Researcher: The target is RimP, the ribosome maturation factor, from Clostridium, possibly just one domain of it. Its sequence is: MRNNGLIEKLNKLALPIVEGSGFELYYLEYVKEAGENIFRVYIDSDKGITLDNCVKVSKAISDVLDVEDPISEEYNLEVSSPGVFRILYTEEHLSRYIDSPVLVNLNALINGKKKYEGVLKSFDQENLVLSIENNEVILPRSKVSAVSLNPSL
The binder is a 71-residue miniprotein, and its starting sequence is: MTFTEAEIREFLRHPLILRFDPDDGRYYLTFEGREFPVGPDGSISDPYARALARVLPQNVRFSIRKPRERR

Co-folded model of the target and the binder:
């Protein structure tokens, strides 16, 4: 049975291109926004990502997409930095940013709040643990809609 | 034009997008749904767009439409 087959195929196509260009494949998604289909690829580097980097990677990915033709409809191809306030999509991301300030958005209220700001201390399959003003706050992952970095500027 | 630290922090939540339109062959700088044309030499005539480009290099995106030529 096919499940997430397109995303899996897009990952297989994009990964060698992004890494071959000298960047990390941070995340990718195929979404619909404002009536337009978007294949969005997030790339990262310790040096940061420039617009020129995004253009060059986009052209390389576009060439492979023209050959492989995995998407049967009109779409926009986007290559993007993950940003200063990047979403932590994966457990690898969460592990990388332990002890970093984060913003946690919830899909349901916990103690009357849908947003929590604190330092990410730990996580497991069921919970995220934040430190907020030196107090431990445990948030069930089932109620978490997104975790993003929240650095001071 | 200058922005406060609070404004810059809020702006950094959104990407500065360079969009290439294959129909007219032109580049457009986009921020929060507003588009600003980019000249052939890469120049940006709009003062607001120039100010954004100066302060937002950390959250960038390139976008190009892929037509449905194979169908």
């Amino acid at each position: 049975m096919r499940n997430n087959g397109l995303i899996e195929k897009l990952n297989k196509l994009a990964l060698p291109i992004v890494e071959g260009s000298g960047f990390e494949l941070y995340y990718l998604e195929y979404v619909k926004e404002a009536g337009e289909n978007i294949f969005r690829v997030y790339i990262d580097s310790d040096k940061g990502i420039t617009l020129d980097n995004c253009v060059k990677v986009s052209k390389a990915i576009s060439d492979v997409l023209d050959v492989e033709d995995p998407i049967s409809e009109e779409y926009n191809l986007e290559v993007s930095s993950p940003g200063v306030f990047r979403i932590l999509y994966t457990e690898e991301h969460l592990s990388r940013y332990i002890d970093s300030p984060v913003l946690v958005n919830l899909n349901a209220l916990i103690n009357g709040k849908k947003k929590y700001e604190g330092v990410l201390k730990s996580f497991d399959q069921e919970n995220l643990v934040l430190s907020i003003e030196n107090n431990e706050v445990i948030l069930p992952r089932s109620k978490v809609s997104a975790v993003s970095l929240n650095p001071s500027l | 034009m200058t922005f406060t630290e609070a404004e810059i922090r809020e702006f950094l939540r959104h990407p500065l997008i360079l969009r290439f339109d294959p129909d007219d062959g032109r580049y457009y700088l986009t921020f929060e749904g507003r588009e600003f044309p980019v000249g052939p030499d890469g120049s940006i005539s709009d003062p607001y767009a120039r100010a954004l480009a100066r302060v937002l290099p950390q959250n960038v995106r390139f976008s190009i439409r892929k037509p449905r030529e194979r169908r």
Which part of the target does it cover?

Modeller: Its strand V60–K66 runs along the target's strand Y75–S80, with paired backbones. Binder F62 sits among target C54, V55 and S58, while V60 covers target I49, T50 and L51. Charges line the rest of that strand: binder R61 pairs with target E78, R65 with E74 and K66 with D66. On the binder's first helix, R9 and L12 meet target F85 and L153. All these structures, and every verdict on whether an edit helps or hurts, come from computation, not measurement.

Researcher: The first candidate is L16E. L16 is on the binder's first strand, only loosely near target L51. What does a glutamate do there?

Modeller: Predicted affinity decreases sharply, so the parent remains the starting design. The candidate has no reliable predicted placement on the target, leaving no new contacts to read. L16 had little contact to lose, so the interface doesn't explain the size of the drop; putting a charge where a greasy side chain was may disturb the binder itself.

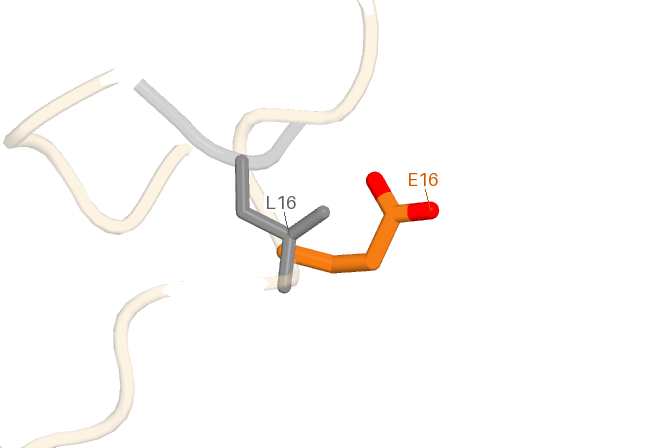
Close-up of L16E, old side chain gray and new one orange, with no target residue (blue) close enough to be drawn. Here and below, any dashes link polar atoms that lie close in one sampled model; the text follows the consensus of the predictions, so the two can differ.

Researcher: Next is Q58N, in the loop before the binding strand. Q58 rests against target V84. Does a shorter side chain with the same amide matter?

Modeller: It is predicted to strengthen binding, and Q58N is carried into the parent. N58 leaves V84 and sits against target G48. Its side chain hydrogen-bonds to the backbone of target I49, and its own backbone bonds to target S81. The shorter amide probably suits this tight spot better. Elsewhere, binder I64 gains contact with target L77, while L12 loses L153.

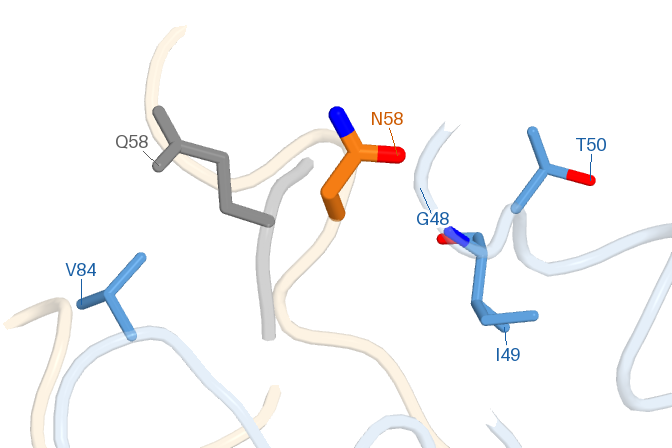
Close-up of Q58N with target G48, I49, T50 and V84.

Researcher: Now F62L, mid-strand. F62 lies against target C54, V55 and S58, and its backbone pairs with V79. Can leucine fill in?

Modeller: The candidate scores below the parent, which keeps F62. L62 touches the same three residues and keeps the backbone pairing, so the contact list alone doesn't show the problem. Leucine is smaller and lacks the aromatic ring, so it likely fills the space less well. Nearby, S63 loses its hydrogen bond to target E78, I64 its contact with L77, and R65 its packing against E74.

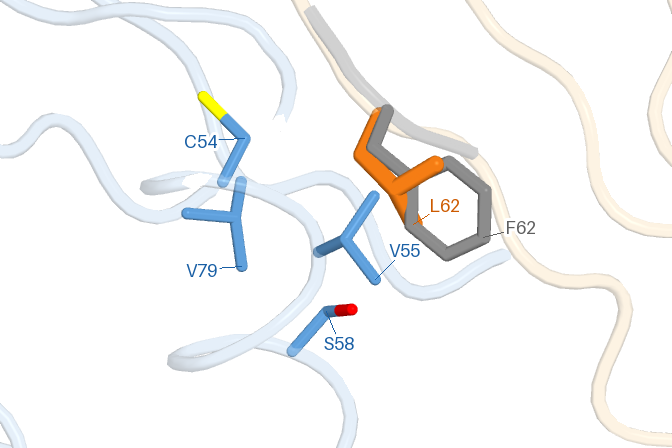
Close-up of F62L with target C54, V55, S58 and V79.

Researcher: What about R70E, near the binder's tail? R70 has no lasting contact with the target, but the edit reverses a charge.

Modeller: Predicted affinity holds level, and the parent is unchanged. E70 has no lasting contact either. With nothing nearby to attract or repel it, the reversed charge probably has little to act on.

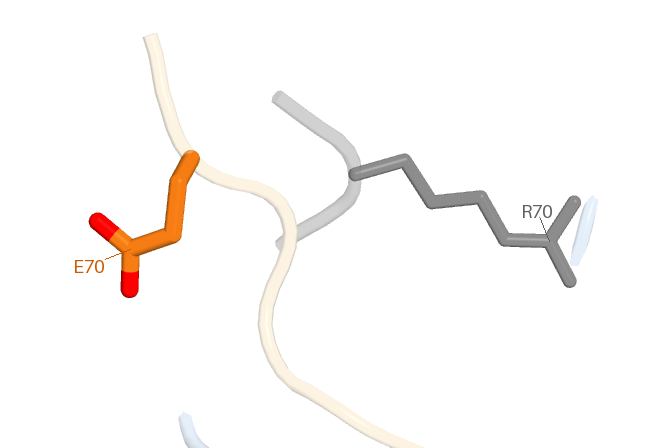
Close-up of R70E, the old binder laid onto the new pose, with no target residue close enough to be drawn.

Researcher: Back to the first helix, with L12I. L12 lies against target V84 and F85. Isoleucine is just as greasy and the same size.

Modeller: Even so, a predicted loss, and L12 stays in the parent. I12 still meets V84 and F85. What changes is its neighbor: binder R9 loses its contact with target F85 and its hydrogen bonds to N150 and the backbone of P151. The different branching may shift how the helix sits, though the contacts don't prove it.

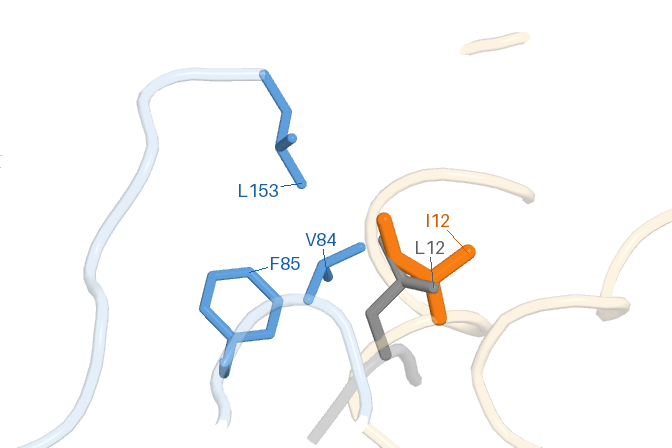
Close-up of L12I with target V84, F85 and L153.

Researcher: R68T, then. R68 is in the loop after the binding strand, resting against target E74. The edit removes a positive charge beside an acidic patch.

Modeller: It makes no real difference to predicted binding, so the parent keeps R68. T68 sits against both E73 and E74, while I64 loses target L77. The arginine had no salt bridge here, which may be why its charge isn't missed.

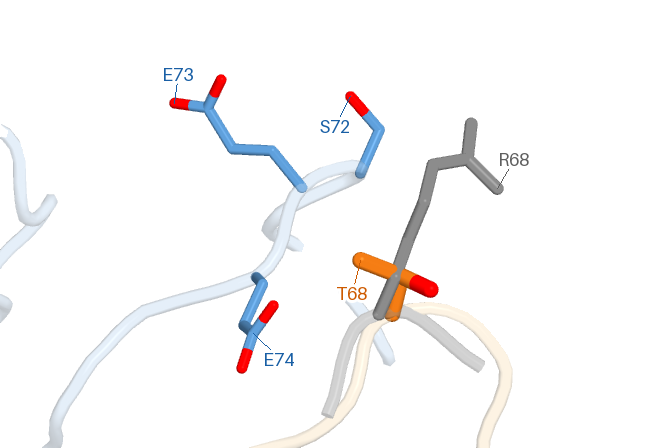
Close-up of R68T with target S72, E73 and E74.

Researcher: And R68N at the same position, with that same contact to target E74 at stake? Asparagine is polar but uncharged.

Modeller: The candidate scores level with the parent, which stays as it is. N68 also touches E73 and E74, and binder L12 regains target L153. As with threonine, a small polar side chain seems to be tolerated.

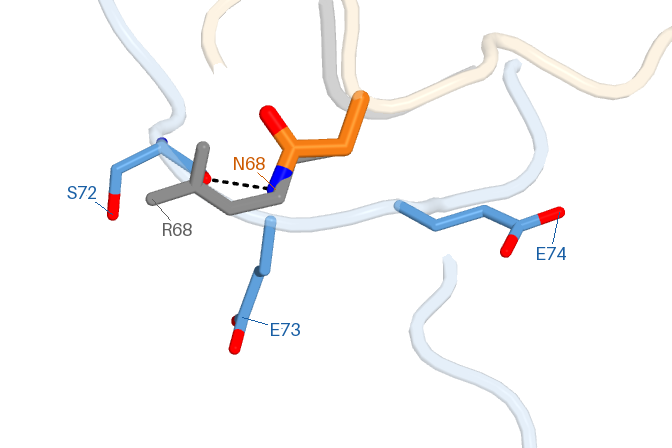
Close-up of R68N with target S72, E73 and E74.

Researcher: Now N58D. N58 touches target G48, hydrogen-bonds to the backbone of I49, and uses its own backbone to reach S81. Does a negative charge add anything?

Modeller: No net change is predicted, and N58 stays. D58 keeps the bonds to I49 and S81, pairs its backbone with target G83, and forms a salt bridge with target R86. But it also sits near target D44, a like charge, so attraction and repulsion may roughly cancel. Farther off, L12 swaps target F85 for L153, N59 gains a backbone bond to S81, R9 loses its bond to N150, and S63 loses its bond to E78.

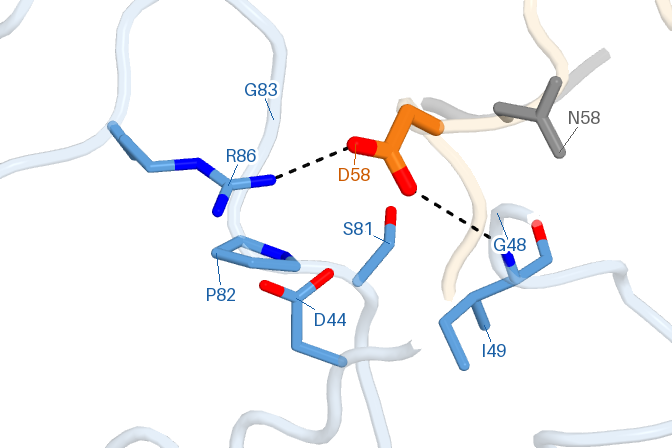
Close-up of N58D with target D44, G48, I49, S81, P82, G83 and R86.

Researcher: R65L is next, on the binding strand. R65 lies against target E74 and forms a salt bridge with it.

Modeller: Predicted affinity is about the same, so the parent keeps R65. L65 still rests against E74 but cannot form the salt bridge. That charge pair probably adds little overall.

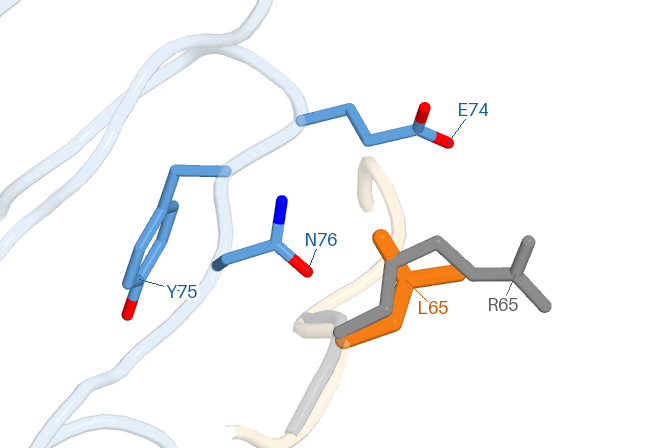
Close-up of R65L with target E74, Y75 and N76.

Researcher: One strand position back is S63P. S63 lies against target E78 and hydrogen-bonds to it.

Modeller: This is predicted to weaken binding severely, and the parent keeps S63. The candidate has no dependable predicted placement, so there are no new contacts to describe. Proline's rigid ring commonly disrupts strands, and this strand carries much of the interface, which is a likely reason.

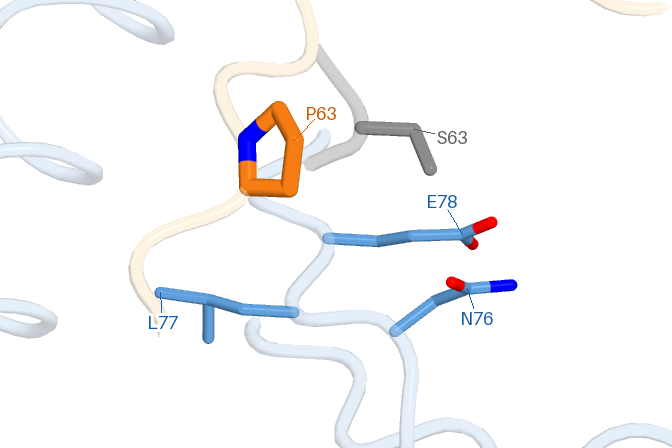
Close-up of S63P, the variant laid onto the earlier design's pose, with target N76, L77 and E78.

Researcher: R61K keeps the positive charge. R61 forms a salt bridge with target E78, hydrogen-bonds to S80, and also lies against R40, a like charge.

Modeller: Predicted binding barely moves, and R61 stays. K61 keeps the salt bridge with E78 and its contact with S80, but loses the hydrogen bond to S80 and the packing against R40, though R40 remains close. The retained charge may be what matters most. Around it, N58 and N59 gain backbone bonds to target G83 and S81, while L12 loses F85 and S63 loses E78.

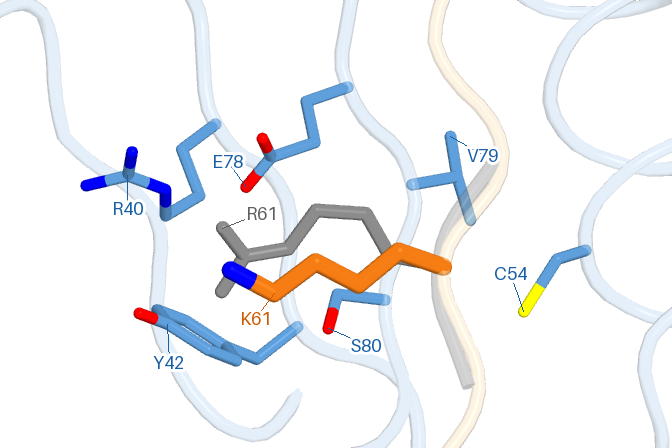
Close-up of R61K with target R40, Y42, C54, E78, V79 and S80.

Researcher: P57A sits just before N58. P57 is only loosely near target I49 and T50.

Modeller: The candidate scores above the parent, so P57A joins Q58N in the new parent. A57 has equally loose contact with I49, T50 and now L51. Binder L12 also regains target L153. Those small changes don't clearly explain the gain.

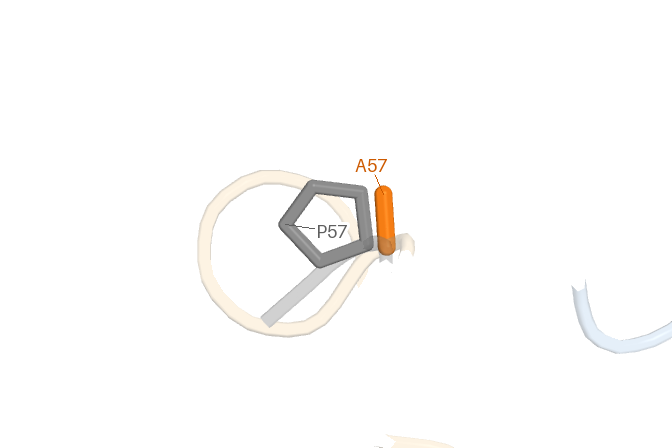
Close-up of P57A, with no target residue close enough to be drawn.

Researcher: What does G39A do? G39 is in a binder loop with no lasting target contact.

Modeller: Nothing noticeable: predicted affinity stays put, and so does the parent. A39 has no lasting contact either, so an added methyl group there probably has nothing on the target to meet.

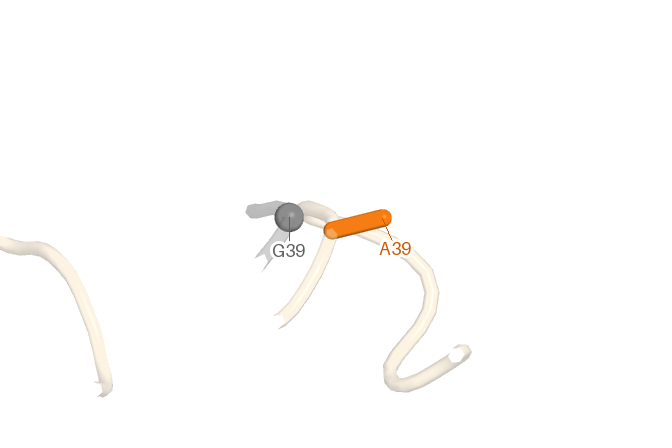
Close-up of G39A, with no target residue close enough to be drawn.

Researcher: R65L again, now with A57 in the parent. R65 still has its salt bridge with target E74.

Modeller: The answer is the same as before: no predicted change, and R65 stays. L65 trades the salt bridge for packing against E74, which again suggests the charge pair is not essential.

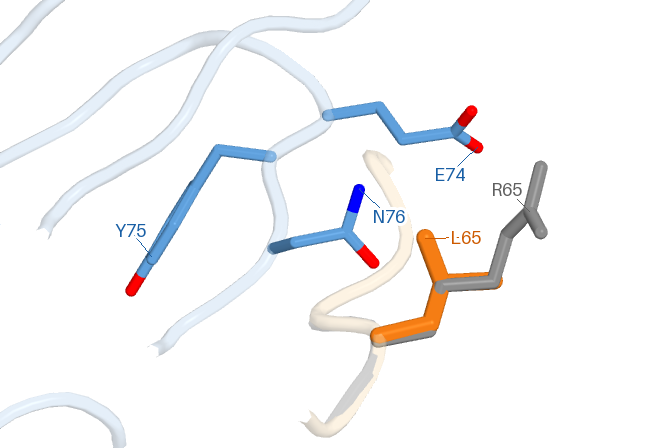
Close-up of R65L in the newer parent, with target E74, Y75 and N76.

Researcher: R9I, on the first helix? R9 touches target F85 and L153 and hydrogen-bonds to N150 and the backbone of P151.

Modeller: The candidate matches the parent, which keeps R9. I9 retains only L153, and L12 loses its own contact with L153. Isoleucine's greasy side chain suits L153, which may offset the lost hydrogen bonds.

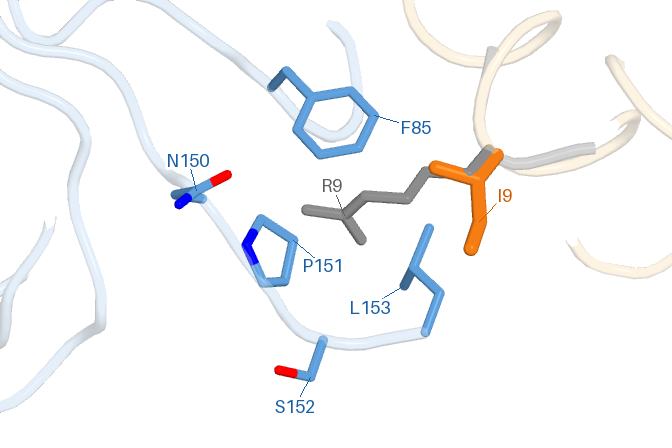
Close-up of R9I with target F85, N150, P151, S152 and L153.

Researcher: And R71S, at the binder's last residue? R71 is only loosely near target D66.

Modeller: Predicted affinity is unchanged, and R71 stays. S71 has no lasting contact. The arginine had little hold on D66, so there was probably little to lose.

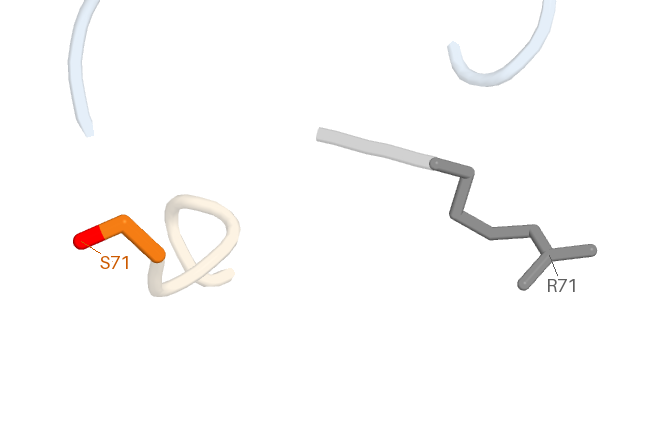
Close-up of R71S, the old binder laid onto the new pose, with no target residue close enough to be drawn.

Researcher: Which design comes out best overall?

Modeller: The parent carrying Q58N + P57A, with a large predicted gain over the starting design. Its sequence is: MTFTEAEIREFLRHPLILRFDPDDGRYYLTFEGREFPVGPDGSISDPYARALARVLANNVRFSIRKPRERR

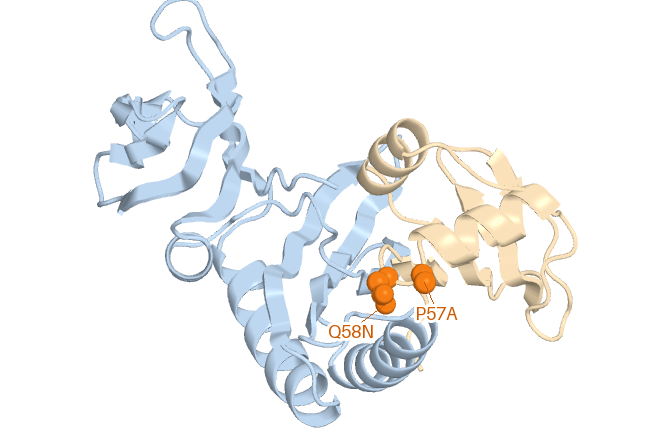
The whole final complex, target pale blue and binder pale orange, with the side chains that differ from the start as orange spheres.

Researcher: So what does this target want from a binder?

Modeller: The predictions favor a strand pairing with target Y75–S80, with an aromatic side chain at 62 over C54, V55 and S58. Keep proline out of position 63. At 61, a positive charge facing E78 works as arginine or lysine.

In the loop before the strand, 58 favors a short asparagine over glutamine; aspartate does as well but no better. Alanine is favored over proline at 57, for reasons the contacts leave open.

On the helix, leucine is preferred to isoleucine at 12. R9's hydrogen bonds look replaceable, since isoleucine at 9 costs nothing, so their loss alone is a poor explanation for the L12I result.

Positions 65 and 68 tolerate uncharged side chains despite the acidic residues nearby, and 39, 70 and 71 have little influence in the edits tried. Avoid a charge at 16, even though it hardly meets the target.